# Substitutions in a minibinder against a molybdopterin oxidoreductase domain-containing protein

The target is a molybdopterin oxidoreductase domain-containing protein from the PVC group.

Target sequence: MKRASYIRCEGPMPCFTDKPAPGLPPVWKVFPADHVNKPTGKIYEKPSWLEALLLMRRIARDRHMPFAAYAETRGTFRRYPPPLQW

Starting binder: GLESLEITFEKAKQISKDIKERPIKLSDGREFYLRAIRDKKNPNKANIYLFKSGEKKPISITRGSFDELSSNNVMAIASKILDYVEQ

The predicted pose of the binder on its target:
């Protein structure tokens, strides 16, 4: 059985902007991931970042582990979201 | 439920050269804010305080950049707000 290091979330555009990515509906993937960021279990799909956050919080509490989010930009993932200007 | 609750991070206002504040509003009318205080030893770093508006004690204190609010900071702050809302 693979061991997870953290709960990972991958989503399309940053949720804190007013300009969503054109094309596909937002799909937020939430899954346990190992130290090389590979899924170690089921990949859940959520329609919004808030629903994804709620799921990450539940899994992280149940497994006593951290979570992190990454934004997808055209087939690559960056730590999510891009920096907000202070 | 919490799935319908929106969390909005509004534009930050610089209070002084070393202090910024950012309002955070929930769609149900509750208000919070962040206060970032620049670190004296490393001027690119800050302690970031989360307050509920009208309360004196912070809900949490995290460490981050003074210049930018990172994605991990945003998600962690949102999670703390949800912890507060759920109690």
């Amino acid at each position: 059985m693979k061991r997870a290091s953290y709960i990972r979330c991958e989503g399309p555009m940053p949720c804190f902007t007013d300009k969503p990515a054109p094309g596909l509906p937002p799909v937020w993937k939430v899954f346990p991931a190992d130290h090389v960021n590979k899924p170690t279990g089921k990949i859940y799909e959520k329609p919004s970042w808030l629903e994804a956050l709620l799921l990450m919080r539940r899994i992280a509490r149940d497994r006593h582990m951290p979570f992190a989010a990454y934004a997808e930009t055209r087939g690559t993932f960056r730590r999510y979201p891009p920096p907000l200007q202070w | 439920g919490l799935e319908s609750l929106e969390i909005t991070f509004e534009k930050a206002k610089q209070i002084s050269k070393d202090i910024k504040e950012r309002p955070i509003k929930l769609s149900d009318g509750r208000e919070f804010y962040l206060r970032a205080i620049r670190d004296k030893k490393n001027p690119n770093k800050a302690n970031i305080y989360l307050f509920k508006s009208g309360e004196k004690k912070p809900i949490s204190i995290t460490r981050g950049s003074f210049d930018e609010l990172s994605s991990n900071n945003v998600m962690a702050i949102a999670s703390k707000i949800l912890d507060y809302v759920e109690q």

Every structure and binding effect described here is a computed prediction, not a measurement.

## Asp67 to Leu

Problem: Is predicted binding diminished in the Asp67 to Leu variant?

Solution: No, it is enhanced, and this variant becomes the incumbent, the best design so far. The binder's loop residue Asp67 only grazes target Trp86, whereas Leu67 forms a backbone-to-backbone hydrogen bond with it, replacing one from binder Glu68. Binder Ser71 and Val74 also gain contact with target Pro81. Since the new bond involves no side chain, leucine probably helps by resettling the loop.

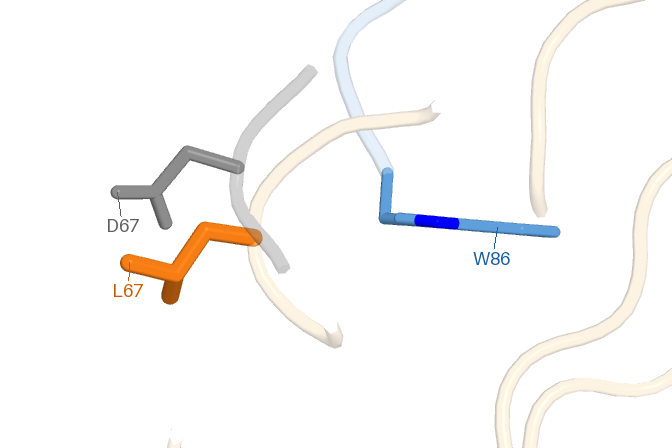
Asp67 to Leu beside target Trp86, with the old side chain gray, the new one orange and target residues blue. The close-ups each come from a single predicted structure, whose polar contacts are dashed; a bond that most other predictions lack is treated as absent in the text.

## Leu34 to Val

Problem: Briefly, what is the predicted binding consequence of Leu34 to Val?

Solution: A steep decline, with no reliable bound arrangement. Leu34, on a binder strand, rests against target Trp86. The shorter valine may leave a gap beside that ring.

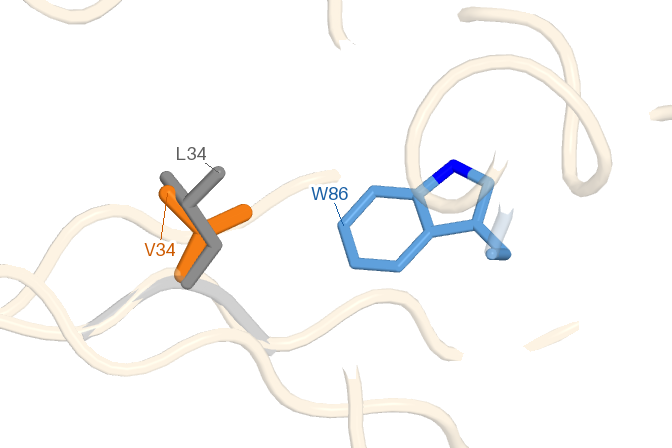
Leu34 to Val overlaid on the incumbent's pose, near target Trp86.

## Ala78 to Leu

Problem: Following Ala78 to Leu, how does the binder compare with the incumbent?

Solution: It is predicted to bind far worse, and its placement is uncertain. Ala78, in the binder's helix, touches target Trp49. Leucine may be too bulky in these particular surroundings.

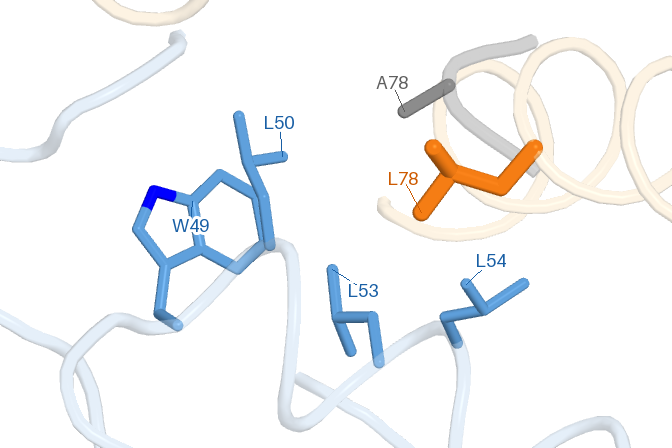
Ala78 to Leu near target Trp49, Leu50, Leu53 and Leu54.

## Leu34 to Val with Ala78 to Leu

Problem: Is predicted binding diminished when Leu34 to Val accompanies Ala78 to Leu?

Solution: Yes, greatly. No dependable complex emerges. The substitutions alter the side chains meeting target Trp86 and Trp49, and neither compensates for the other.

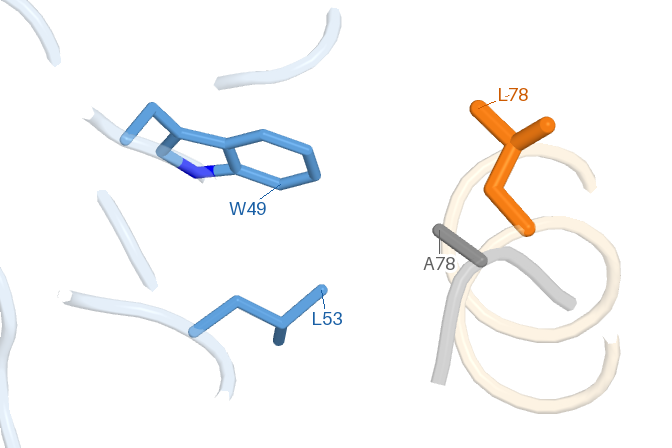
Ala78 to Leu overlaid on the incumbent's pose, near target Trp49 and Leu53.

## Ser71 to Pro

Problem: Briefly, what is the predicted binding consequence of Ser71 to Pro?

Solution: A large decline, leaving the binder's position unresolved. Ser71, in the binder's helix, hydrogen-bonds to the backbone of target Pro81. Proline cannot donate that bond and may also distort the helix.

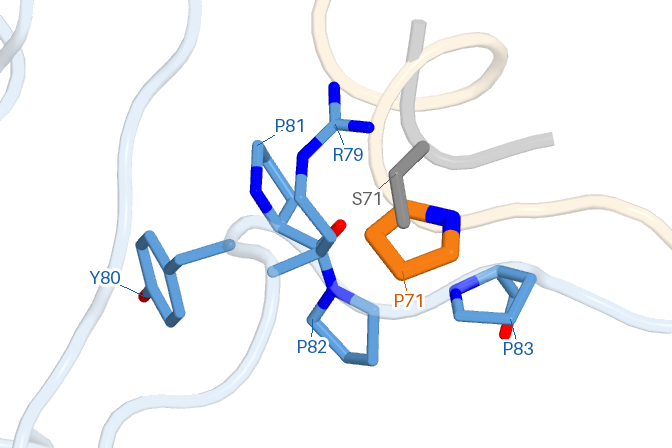
Ser71 to Pro overlaid on the incumbent's pose, beside target Arg79 through Pro83.

## Phe66 to Pro

Problem: Following Phe66 to Pro, how does the binder compare with the incumbent?

Solution: Its modelled binding is much worse, without a trustworthy pose. Binder Phe66 only brushes target Trp86, so lost contact explains little. Proline's rigidity may instead bend the loop carrying Leu67.

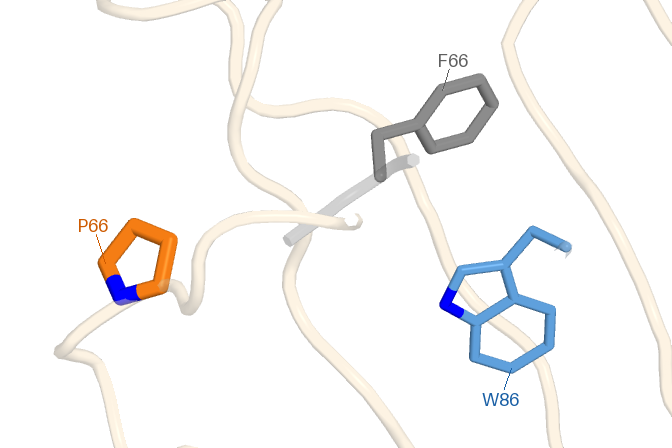
Phe66 to Pro overlaid on the incumbent's pose, near target Trp86.

## Lys20 to Glu

Problem: Is predicted binding diminished in the Lys20 to Glu variant?

Solution: Yes, severely, and no clear docking remains. Lys20, on a binder strand, lies against target Trp86. Lysine's long, positively charged side chain plausibly suits an aromatic ring better than the shorter, negative glutamate.

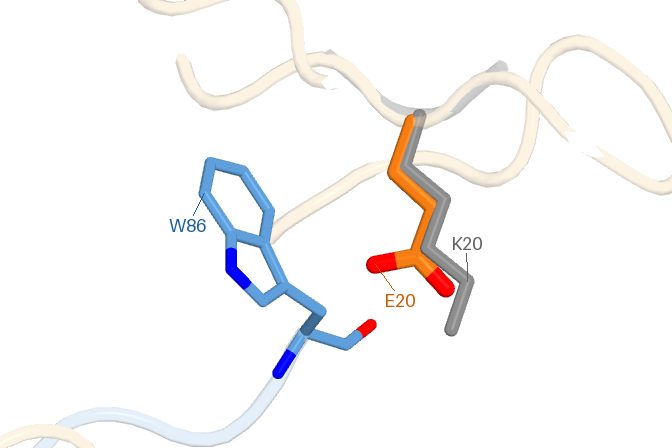
Lys20 to Glu overlaid on the incumbent's pose, near target Trp86.

## Leu34 to Val with Ser79 to Asn

Problem: Briefly, what is the predicted binding consequence of Leu34 to Val with Ser79 to Asn?

Solution: A sharp decline, with no reliable complex. In the incumbent, Leu34 meets target Trp86, and helix residue Ser79 hydrogen-bonds to target Arg57. Val34 alone causes a similar loss, so this says little about asparagine.

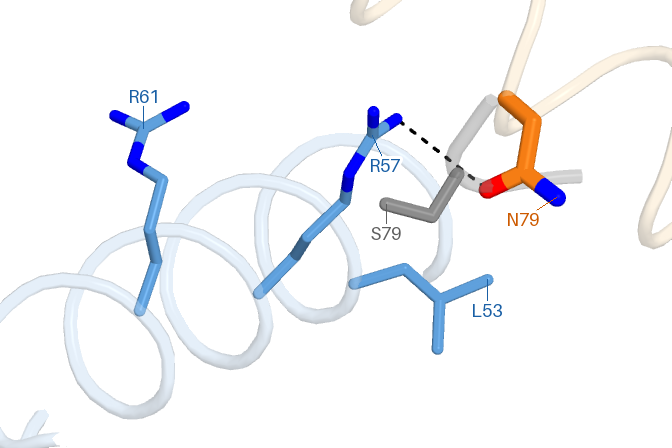
Ser79 to Asn near target Leu53, Arg57 and Arg61.

## Leu69 to Phe

Problem: Following Leu69 to Phe, how does the binder compare with the incumbent?

Solution: It is expected to bind far worse, and finds no convincing position. Binder Leu69, in a loop, nestles against target Leu84 and Trp86 and shares a backbone hydrogen bond with Leu84. Phenylalanine is also hydrophobic, so its size or shape is the likely obstacle.

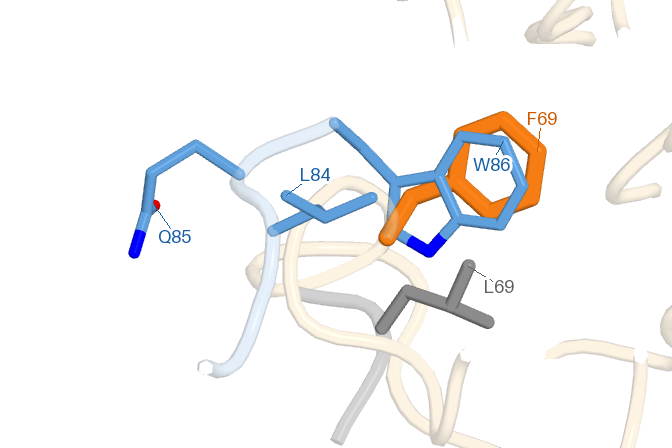
Leu69 to Phe overlaid on the incumbent's pose, near target Leu84, Gln85 and Trp86.

## Tyr33 to Ile with Ala78 to Leu

Problem: Is predicted binding diminished when Tyr33 to Ile accompanies Ala78 to Leu?

Solution: No, it is enhanced, and the pair is carried forward in a new incumbent. Where Ala78 touches target Trp49, Leu78 meets target Leu53, a natural hydrophobic partner. Binder Leu82 also regains contact with target Arg57.

Binder strand position 33 has no consistent target contact before or after. Since Leu78 alone fares badly, Ile33 may accommodate it indirectly, though the contacts do not show how. Ile33 is untested alone.

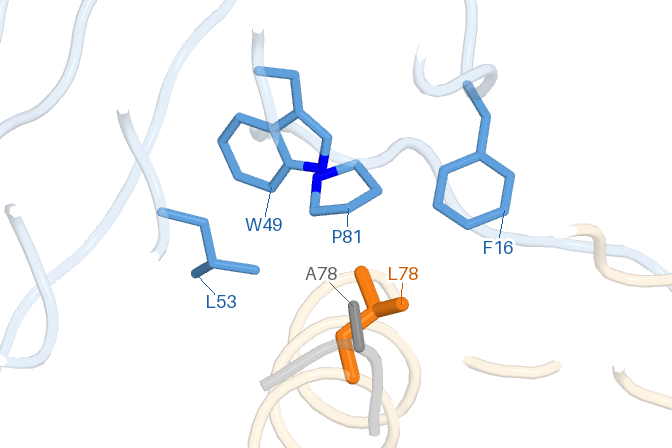
Ala78 to Leu near target Phe16, Trp49, Leu53 and Pro81.

## Val74 to Thr

Problem: Briefly, what is the predicted binding consequence of Val74 to Thr?

Solution: A decline. Val74, in the binder's helix, touches target Pro81 and Leu84, while Thr74 keeps only Pro81. Threonine swaps a methyl group for a hydroxyl, probably a poorer match for this nonpolar patch.

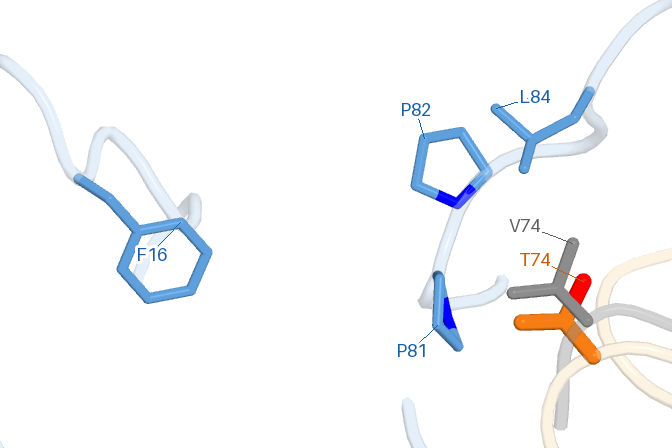
Val74 to Thr near target Phe16, Pro81, Pro82 and Leu84.

## Ile7 to His with Ser71 to Trp

Problem: Following Ile7 to His and Ser71 to Trp, how does the binder compare with the incumbent?

Solution: Predicted binding is far worse, and the pose is uncertain. In the incumbent, strand residue Ile7 grazes target Leu50, while Ser71 touches target Arg79 and bonds to the Pro81 backbone. Either new ring could be disruptive, and this variant cannot separate them.

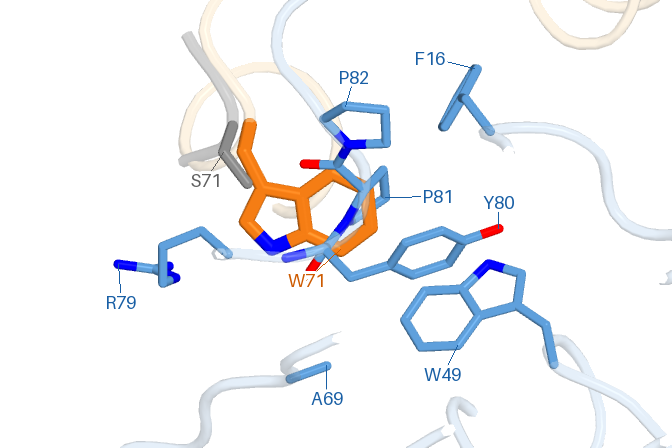
Ser71 to Trp overlaid on the incumbent's pose, near target Trp49, Arg79, Tyr80 and Pro81.

## Ser79 to Asn

Problem: Is predicted binding diminished by Ser79 to Asn alone?

Solution: No, it is enhanced, and this variant becomes the incumbent. Binder Asn79 keeps serine's hydrogen bond to target Arg57 and adds another through its own backbone. Binder Glu68 also gains a hydrogen bond to target Gln85. Asparagine's amide plausibly suits the arginine, and the earlier loss alongside Val34 probably reflects the valine.

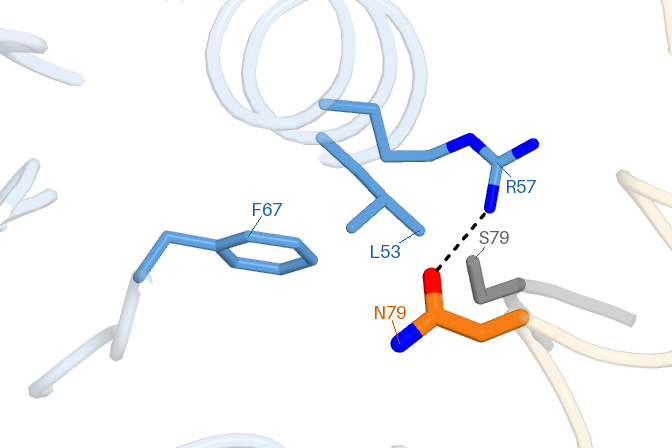
Ser79 to Asn near target Leu53, Arg57 and Phe67.

## Ser71 to Trp

Problem: Briefly, what is the predicted binding consequence of Ser71 to Trp alone?

Solution: A large decline. Binder Trp71 retains the bond to the target Pro81 backbone, adds one to the Tyr80 backbone and presses against Arg79 and Pro81. Elsewhere some hydrophobic contacts appear, but binder Asn72 and Asn79 lose hydrogen bonds to target Arg79 and Arg57, respectively. The large ring may be shifting the helix.

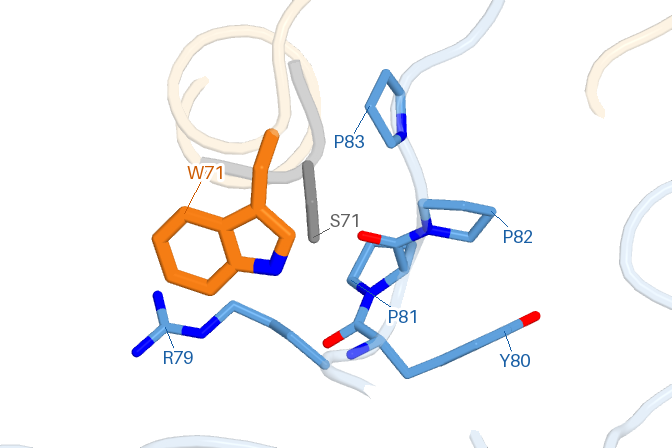
Ser71 to Trp beside target Arg79 through Pro83.

## Ser71 to His

Problem: Following Ser71 to His, how does the binder compare with the incumbent?

Solution: It is predicted to bind much worse. Binder His71 keeps the bond to the target Pro81 backbone and adds packing against Arg79 and Tyr80. These contacts do not explain the loss, although the tryptophan result also suggests that rings fit poorly here.

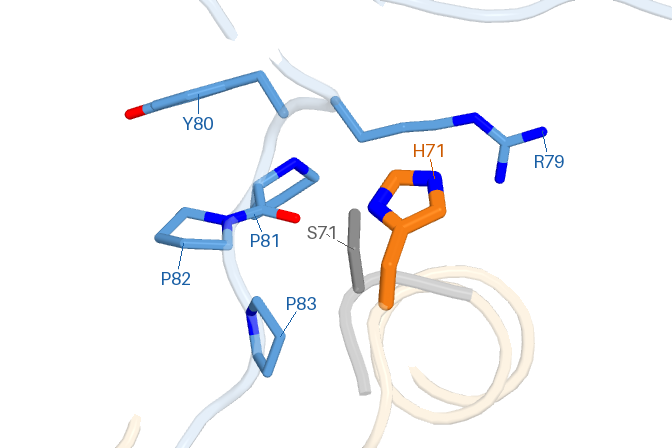
Ser71 to His beside target Arg79 through Pro83.

## Leu69 to Asp with Ser71 to Asn

Problem: Is predicted binding diminished when Leu69 to Asp accompanies Ser71 to Asn?

Solution: Yes, greatly. Binder Asp69 loses leucine's packing against target Leu84 and Trp86, along with the backbone bond. Asn71 loses the bond to target Pro81 and merely skims Pro83. A charge probably suits leucine's hydrophobic site badly, but either substitution could be responsible.

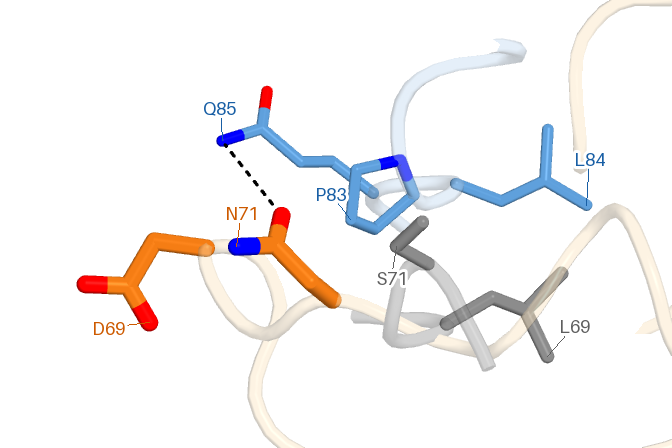
Leu69 to Asp and Ser71 to Asn near target Pro83, Leu84 and Gln85, with the old binder overlaid on the new pose.

## Ile7 to Ala

Problem: Briefly, what is the predicted binding consequence of Ile7 to Ala?

Solution: A steep decline. Binder Ile7 has only slight contact with target Leu50, and Ala7 has no steady contact at all. However, binder Leu2 and Glu3 also let go of target Leu54 and Glu51, suggesting that isoleucine holds this end of the binder in position.

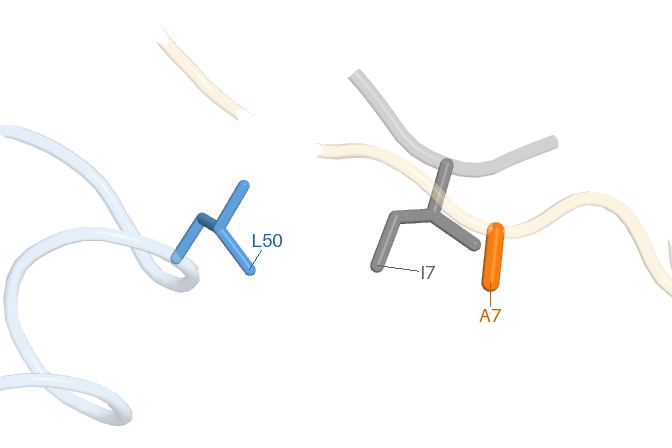
Ile7 to Ala near target Leu50.

## The resulting design

The best design carries Tyr33 to Ile, Asp67 to Leu, Ala78 to Leu and Ser79 to Asn. It is predicted to bind far better than the starting binder, with a confidently modelled interface.

Final binder: GLESLEITFEKAKQISKDIKERPIKLSDGREFILRAIRDKKNPNKANIYLFKSGEKKPISITRGSFLELSSNNVMAILNKILDYVEQ

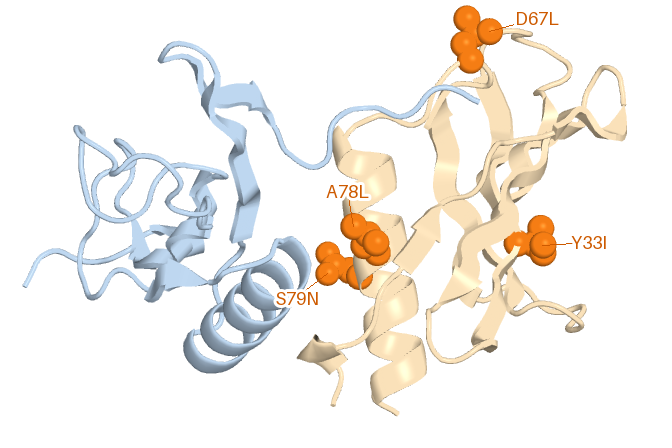
The final complex, with the target pale blue, the binder pale orange and the substituted side chains as orange spheres.

## What this target wants from a binder

The predictions favor enclosing target Trp86 with binder Ala12, Lys20, Leu34, Ala36, Ile48 and Leu69, while Leu67 and Leu69 form backbone bonds to the target's tail. Beside target Pro81, they favor a small hydrogen-bond donor at binder position 71 and nonpolar valine at 74.

Along the target's helical surface, they favor hydrophobic Met75, Leu78 and Leu82 on the binder, with Leu78 accompanied by Ile33. Target Arg57 is best met by polar Asn79 and salt bridges from binder Asp83 and Glu86, with Asp83 also reaching target Arg61.

They disfavor shortening binder Leu34 or Ile7, reversing the charge at 20, proline at 66 or 71, rings at 69 or 71, and polar threonine at 74. Extra contacts alone do not ensure better predicted binding.